# Substitutions in a nanobody against molybdenum cofactor guanylyltransferase

The target is molybdenum cofactor guanylyltransferase from Shewanella amazonensis: MSLRIDAVILAGGQARRMGGQDKGLVELLGKPMIEHAITRIQPQVKEILINANRNQNLYAQFADCVFGDEDSGFLGPLAGMVTAMGKTQADLLLVVPCDCPCLPTDLVARMAAALEAEAADLAVASDGEYEQPVVMLLKPSLRDSMKAFLAAGERKIDFWYAKHKVAVVSFADQPNAFVNVNTPEQVEQLSKALTQ

The starting nanobody, numbered sequentially along its chain, is: EVQLVESGGGLVQPGGSLRLSCAASGFTFSLYKMSWVRQAPGKGLEWIGRILVAGRTKYNPSLKSLVTISRDNSKNTLYLQMNSLRAEDTATYYCATGTADDNLEALDYWGQGTTVTVSS

Modelled complex:
């Protein structure tokens, strides 16, 4: 029997360096950033959920399940993750940001294998140099731990997952996989790289 | 303005297959989920299914073995493939879209429809 894996794409961030635009709707090669992320992830998972606190009608064009944070707190990416863990019926939940258009097509396979092999509570991706805290595969049963962390006033993702057994999974073989697109210059640079 | 134009309807024998097309213009087709709906003579509207922007589909459970929805965003065209057609599949078939959820009340723009008749 195979495990059910769902994904949540976190689309709550502001693109302040792009004039405060919704990051997930910034276009790359004529397509919204969220569409690039979905194209990479949808073959790897059963269902896609989108966490967004604005433009939910637009995000509903890309997924059946679009939701804001369950509390008024706006506590960063962990608030969206807590909400997603309450909504998913999957055995494992992949978390990815909306501003990574080049996510690995083997992301879930490699992270799930490491999670099992190390008997870890969660897996976190690495680009070979730095951990990518918003790219993780976790058990939804960690929801109460994450809620308690937020209730204590903490917000940093890596401080939260350090409380658990973590499998760090290197993707150094894919050096551009976790590039975030945060500025118009980065959009243009990546557009050129992808069309060569 | 928004236009949806269905084509490919006609007479088909029971057990046959048919592919309907919906040509879209007047909006950015590639950014909208699209739906197919049908209406048999003297009956109400029946939702067939919808396709999201990135290609994931959802179907009316009673029709899922009959139909396949696809899209070609580069051609602004939505498709409905129907197989193993039966007399009860005789209907006018509409493509539709909207800015809201997948229910019929949320579909703001409709084509004029194409008629499929399944008869021996």
């Amino acid at each position: 029997m195979s495990l059910r894996i769902d994904a949540v794409i976190l689309a709550g961030g502001q693109a302040r360096r792009m004039g405060g635009q919704d990051k997930g709707l910034v276009e790359l090669l004529g397509k919204p950033m969220i569409e690039h992320a979905i194209t990479r992830i949808q073959p790897q998972v059963k269902e896609i959920l989108i966490n967004a606190n604005r433009n939910q009608n637009l995000y509903a064009q890309f997924a059946d399940c679009v939701f804001g944070d369950e509390d008024s707190g706006f506590l960063g990416p962990l608030a969206g993750m807590v909400t997603a863990m309450g909504k998913t019926q999957a055995d494992l939940l992949l978390v990815v940001p909306c501003d990574c258009p080049c996510l690995p097509t083997d992301l879930v396979a490699r992270m799930a294998a490491a999670l099992e092999a190390e008997a870890a509570d969660l897996a976190v991706a690495s680009d070979g140099e730095y951990e990518q805290p918003v790219v993780m595969l976790l058990k939804p049963s960690l929801r109460d731990s994450m809620k308690a962390f937020l209730a204590a006033g903490e917000r940093k993702i890596d401080f939260w997952y350090a409380k658990h057994k973590v499998a760090v999974v290197s993707f150094a073989d894919q050096p551009n996989a976790f590039v975030n697109v945060n500025t118009p210059e980065q959009v243009e640079q990546l557009s050129k790289a992808l069309t060569q | 303005e928004v236009q949806l134009v269905e084509s490919g309807g006609g007479l088909v024998q029971p057990g046959g297959s048919l592919r309907l097309s919906c040509a879209a213009s007047g909006f950015t087709f590639s950014l909208y989920k699209m739906s197919w709906v049908r209406q048999a003579p003297g009956k109400g509207l029946e939702w067939i299914g919808r396709i999201l922007v990135a290609g994931r589909t959802k179907y009316n459970p009673s029709l899922k073995s009959l139909v396949t929805i696809s899209r070609d965003n580069s051609k602004n065209t939505l498709y409905l493939q129907m197989n193993s057609l039966r007399a009860e599949d005789t209907a006018t078939y509409y493509c539709a879209t909207g800015t809201a959820d997948d229910n019929l009340e949320a579909l703001d723009y409709w084509g004029q429809g194409t008629t499929v008749t399944v008869s021996s």

All structures and changes in binding here come from computation, not measurement.

Trial 1. The binder's Asn103, in CDR3 and without steady target contact, changes to Asp. The variant ranks lower than the starting design, which remains the running best. It cannot be placed reliably on the target, so contacts do not explain the drop.

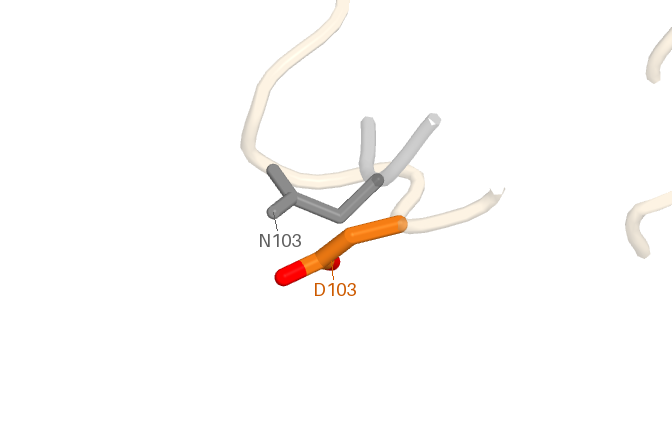
Asn103 to Asp, with the old side chain gray and the new one orange; target residues, blue in close-ups, are too distant to appear. The close-ups each come from a single predicted structure, whose polar contacts are dashed; the discussion ignores those that don't recur across predictions.

Trial 2. Three binder substitutions come together: Tyr32 to His and Lys33 to Ser in CDR1, and Leu52 to Ile in CDR2. Tyr32 grazes target Gln61, Lys33 hydrogen-bonds to target Ala60 and Gln61, and Leu52 rests against target Ala63. The result is a far poorer predicted binder and is dropped. Its pose is uncertain. Losing the lysine's contacts may matter, but no single substitution can be blamed.

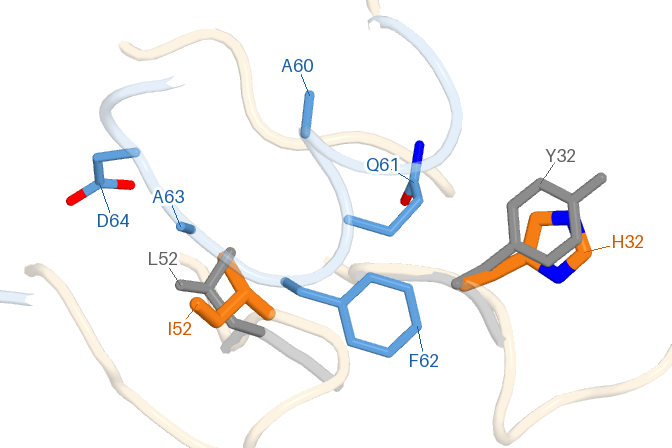
Tyr32 to His and Leu52 to Ile, overlaid on the earlier pose beside target Ala60 through Asp64.

Trial 3. Tyr32 to Lys replaces the binder ring that brushes target Gln61. This is predicted to improve binding, and the variant becomes the running best. Lys32 touches Gln61 just as lightly, so the contacts leave the gain unexplained.

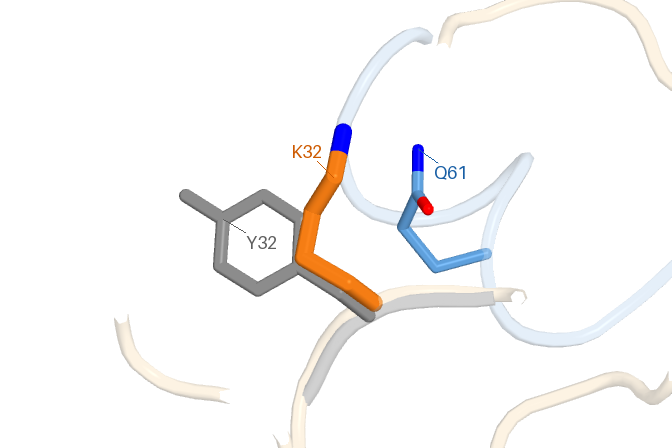
Tyr32 to Lys beside target Gln61.

Trial 4. The binder takes Leu31 to Tyr, Ala54 to Val and Leu107 to Met, one in each CDR. Leu31 lies against target Pro32, Ala54 meets target Ile38 and hydrogen-bonds through its backbone to target Gln42, and Leu107 has no lasting contact. The combination is inferior by the score and is set aside. Tyr31 adds a hydrogen bond to target Glu27 and Val54 extends its packing to target Glu35 and Gln42, but binder Lys33 loses its bond to target Ala60. The bulkier residues may shift the loops.

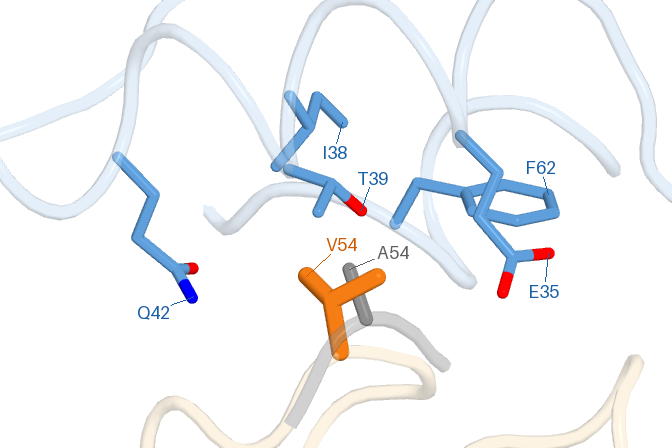
Ala54 to Val among target Glu35, Ile38, Thr39, Gln42 and Phe62.

Trial 5. In the binder's CDR2, Arg50 to His alters a residue that forms a salt bridge with target Asp64. The variant ranks higher and is the new running best. His50 hydrogen-bonds to Asp64, while binder Lys33 loses its bond to the backbone of target Ala60. A compact polar ring may fit here more easily than a long, charged chain.

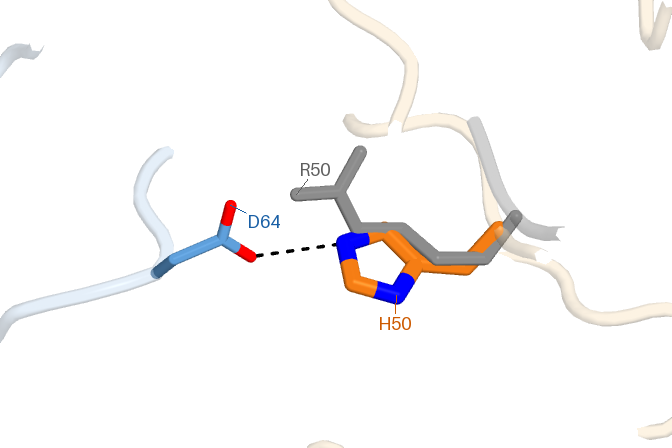
Arg50 to His beside target Asp64.

Trial 6. Arg56 to Trp changes a binder CDR2 residue that leans on target Gln42 and hydrogen-bonds to the target backbone at Gln42, Val45 and Lys46. It is predicted to impair binding greatly, so Arg56 stays. Trp56 lies against those residues and target Glu47, but makes none of the bonds. Packing probably cannot replace arginine's ability to donate hydrogen bonds to several backbone carbonyls.

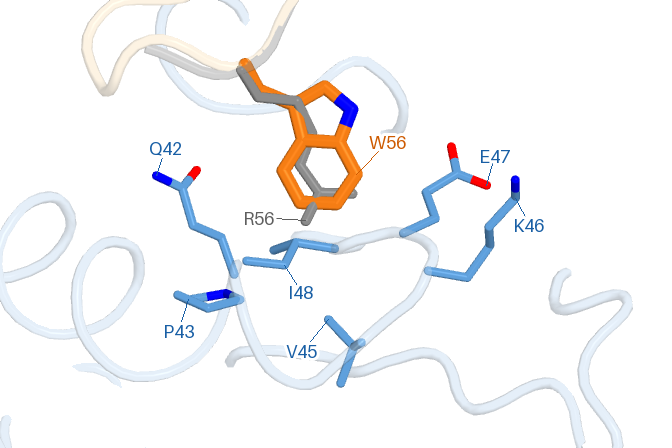
Arg56 to Trp near target Gln42, Val45, Lys46 and Glu47.

Trial 7. The binder's CDR1 receives Thr28 to Leu, Phe29 to Leu and Lys33 to Arg. Of the old residues, only Lys33 steadily engages the target, through packing and a backbone hydrogen bond to Gln61. This design is a poorer predicted binder and is not kept. Arg33 bonds to the backbone of target Ala60, and both it and binder Lys58 form salt bridges with target Asp64, but binder Leu31 leaves target Pro32. That loss, or a reshaped loop, may outweigh the additions.

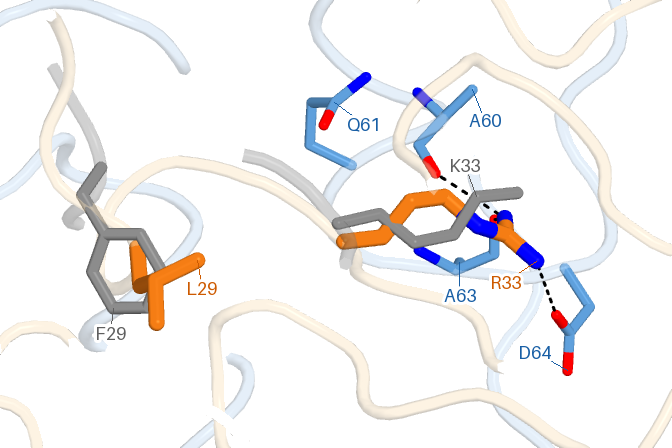
Lys33 to Arg and Phe29 to Leu, with target Ala60, Gln61, Ala63 and Asp64.

Trial 8. Glu105 to Arg reverses a charge in the binder's CDR3, at a position with no regular target partner. The ranking is about level, and Glu105 is retained. Arg105 finds no partner either, which probably explains why its charge matters little.

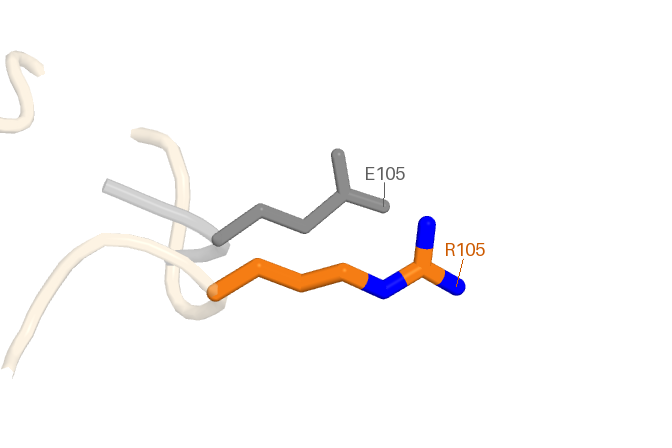
Glu105 to Arg, with no target residue near enough to draw.

Trial 9. Lys32 to Tyr, His50 to Arg and Ala54 to Val are combined in the binder. Lys32 skims target Gln61, His50 bonds to target Asp64, and Ala54 contacts target Ile38 and Gln42. By the score the variant is far inferior, and it is discarded. Tyr32 still skims Gln61, Arg50 regains its salt bridge and Val54 packs more widely. Undoing both earlier gains probably contributes to the fall, though the valine's share is unknown.

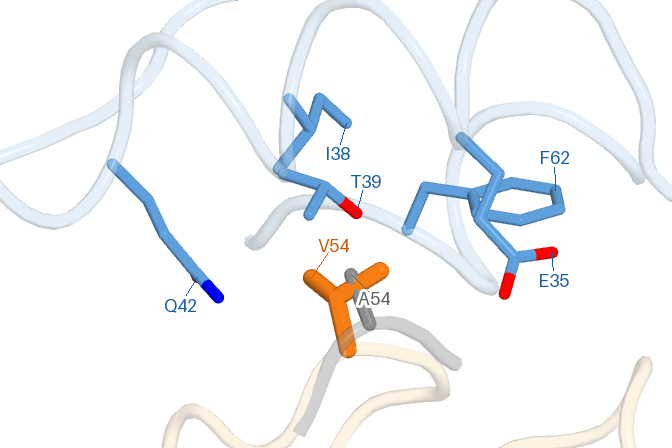
Ala54 to Val facing target Glu35, Ile38, Thr39, Gln42 and Phe62.

Trial 10. Asp102 to Gly removes a binder CDR3 side chain that began near the like charge of target Asp64 but now has no steady contact. Predicted binding is essentially unchanged, and the running best stands. Gly102 also stays clear of the target, while binder Lys33 recovers its bond to target Ala60. That bond alone seems to count for little.

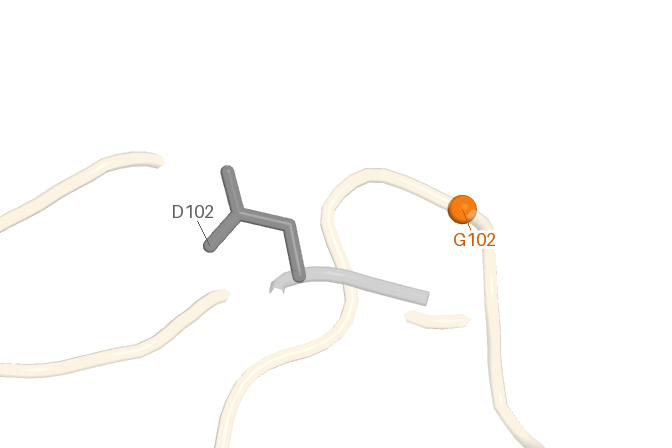
Asp102 to Gly, with the old binder overlaid on the new pose and no target residue in range.

Trial 11. The binder substitutions are Lys33 to Arg in CDR1, with Thr99 to Val and Leu107 to Phe in CDR3. Lys33 packs against and bonds to target Gln61, Thr99 lightly touches target Asn57, Ala60 and Gln61, and Leu107 has no stable contact. Together they give a better predicted binder, and all three enter the running best. Arg33 keeps the Gln61 contacts, bonds to the Ala60 backbone and forms a salt bridge with target Asp64. Val99 only grazes the target, and Phe107 makes no lasting contact. Arginine's reach and charge offer a plausible reason, but this trial does not isolate it.

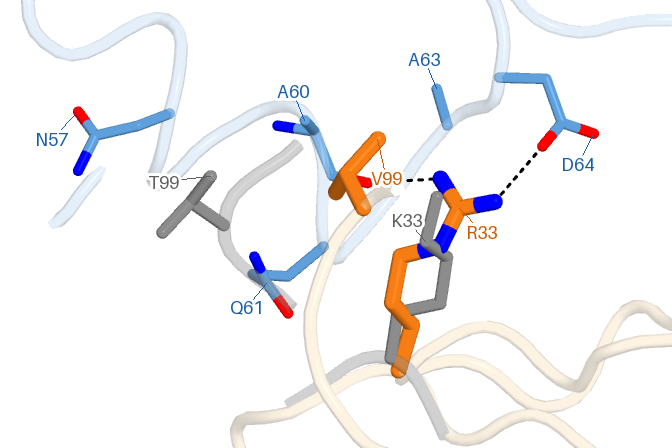
Lys33 to Arg and Thr99 to Val, with target Asn57, Ala60, Gln61 and Asp64.

Trial 12. Phe29 to Leu, Lys32 to Gln and His50 to Arg enter the binder together. Phe29 has no steady partner, Lys32 brushes target Gln61, and His50 hydrogen-bonds to target Asp64. The variant ranks far lower and is dropped. With no dependable pose, the cause is unclear, although arginines at both 33 and 50 might crowd each other near Asp64.

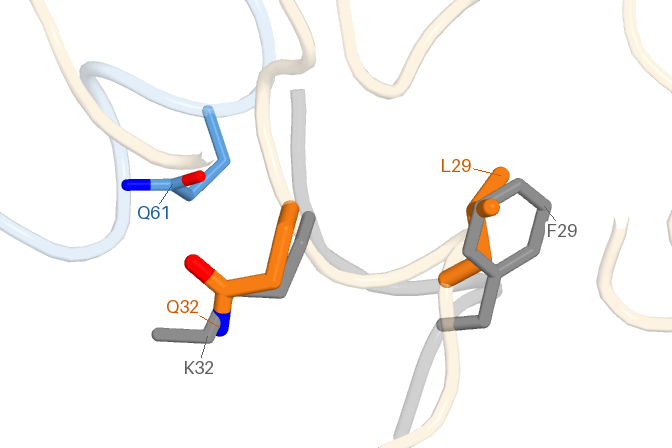
Lys32 to Gln and Phe29 to Leu, overlaid on the earlier pose with target Gln61.

Trial 13. Arg56 to Asn shortens the binder side chain that bonds to the backbone of target Gln42, Val45 and Lys46. The substitution is predicted to impair binding and is not adopted. Asn56 keeps only the packing against Gln42. Its amide can donate hydrogen bonds, but is probably too short to span this site.

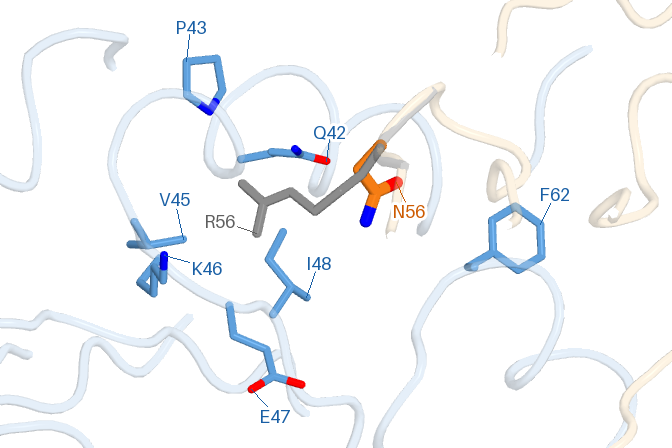
Arg56 to Asn near target Gln42, Val45, Lys46 and Phe62.

Trial 14. Val99 to Thr restores the binder's original residue where valine just reaches target Ala60 and Gln61. The two designs rank about equally, so Val99 stays. Thr99 settles against Ala60, and binder Asp101 comes near the like charge of target Asp64. This suggests that the gain in trial 11 owes more to Arg33, Phe107 or both than to valine.

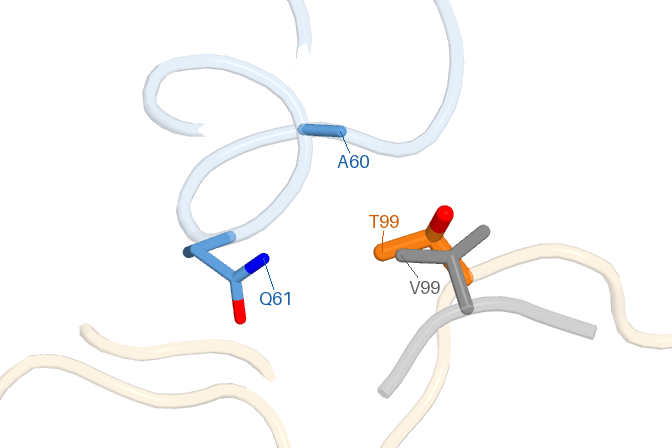
Val99 to Thr beside target Ala60 and Gln61.

Trial 15. The binder receives Leu31 to Phe, Lys32 to Arg and Leu52 to Arg. Leu31 sits against target Pro32, Lys32 grazes target Gln61, and Leu52 covers target Phe62 and Ala63. A far poorer predicted binder results, leaving the running best in place. No trustworthy pose emerges. A charge on the nonpolar patch under position 52 could be costly, but the other substitutions may also contribute.

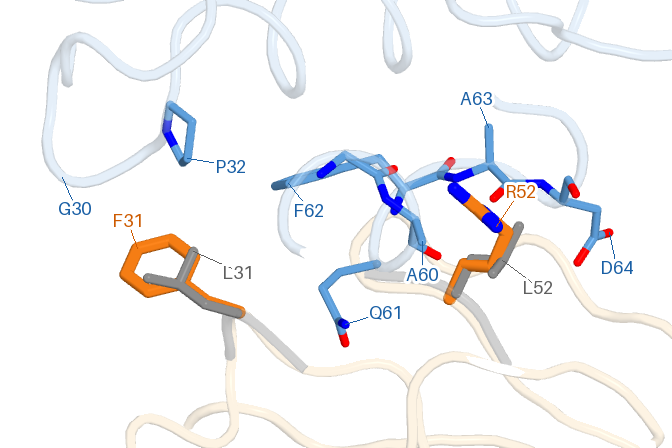
Leu52 to Arg and Leu31 to Phe, overlaid on the earlier pose near target Pro32, Phe62 and Ala63.

Trial 16. Leu31 to His changes the binder residue resting on target Pro32. The variant is inferior by the score, and Leu31 is kept. His31 loses that packing and only brushes target Glu27, Gly30 and Gln61. Proline's nonpolar ring probably suits leucine better than polar histidine.

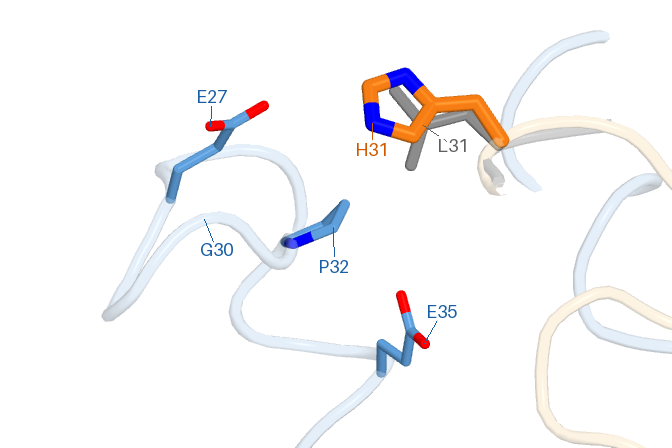
Leu31 to His among target Glu27, Gly30, Pro32 and Glu35.

Trial 17. Arg56 to Val puts a small, branched residue where the binder hydrogen-bonds to the backbone of target Gln42, Val45 and Lys46. It ranks lower and is not carried forward. Val56 still lies against Gln42, but its side chain cannot hydrogen-bond. As with Trp and Asn, the lost bonds are the likely cost.

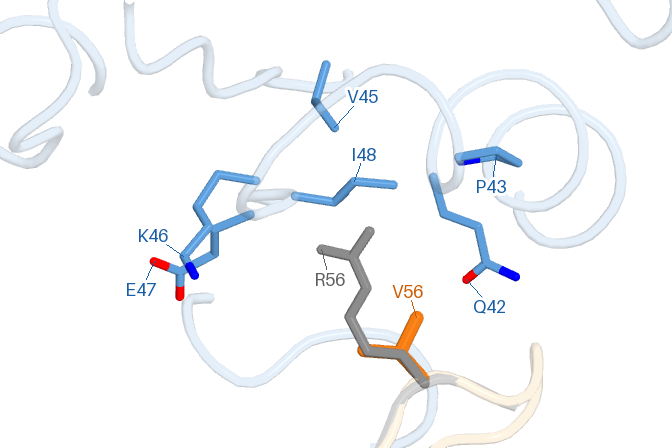
Arg56 to Val near target Gln42, Val45 and Lys46.

The overall best design comes from trial 11 and carries Tyr32 to Lys, Lys33 to Arg, Arg50 to His, Thr99 to Val and Leu107 to Phe. It ranks far higher than the start, and its interface is predicted with confidence.

Its sequence is: EVQLVESGGGLVQPGGSLRLSCAASGFTFSLKRMSWVRQAPGKGLEWIGHILVAGRTKYNPSLKSLVTISRDNSKNTLYLQMNSLRAEDTATYYCATGVADDNLEAFDYWGQGTTVTVSS

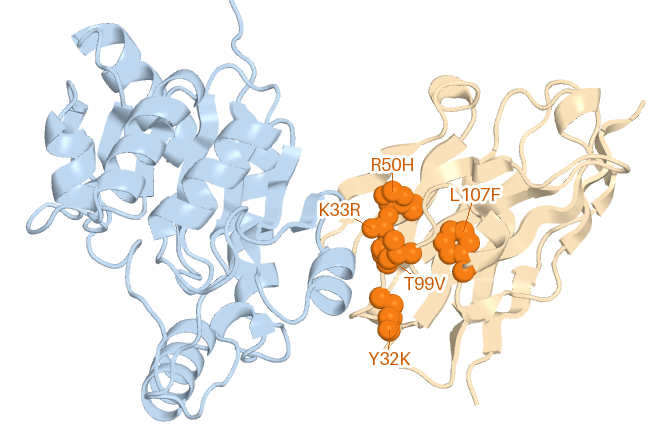
The final complex, with the target pale blue, the binder pale orange and side chains that differ from the start as orange spheres.

Against this target, the predictions favor an interface carried by the binder's CDR1 and CDR2. They favor Arg56 for its long reach to the target backbone at Gln42, Val45 and Lys46. Around target Asp64, the preferred binder arrangement is a compact, polar His50 with positively charged Arg33 and Lys58, although Arg33 is never tested alone. Binder position 32 does better with Lys than Tyr, for reasons the contacts do not reveal.

Nonpolar binder residues supply the modelled packing: Leu31 on target Pro32, Leu52 on target Phe62 and Ala63, Val53 on target Glu35, Gln61 and Phe62, and Ala54 on target Ile38. The backbones of Val53 and Ala54 also hydrogen-bond to target Gln61 and Gln42, respectively.

In the binder, the predictions argue against replacing Arg56, returning Arg to position 50, or placing His at 31 or Asp at 103. Val54 and replacements for Leu52 appear only in lower-ranking combinations, so the case against them is less certain. The single substitutions at CDR3 positions 99, 102 and 105 make little difference, and extra contacts do not by themselves make a better predicted binder.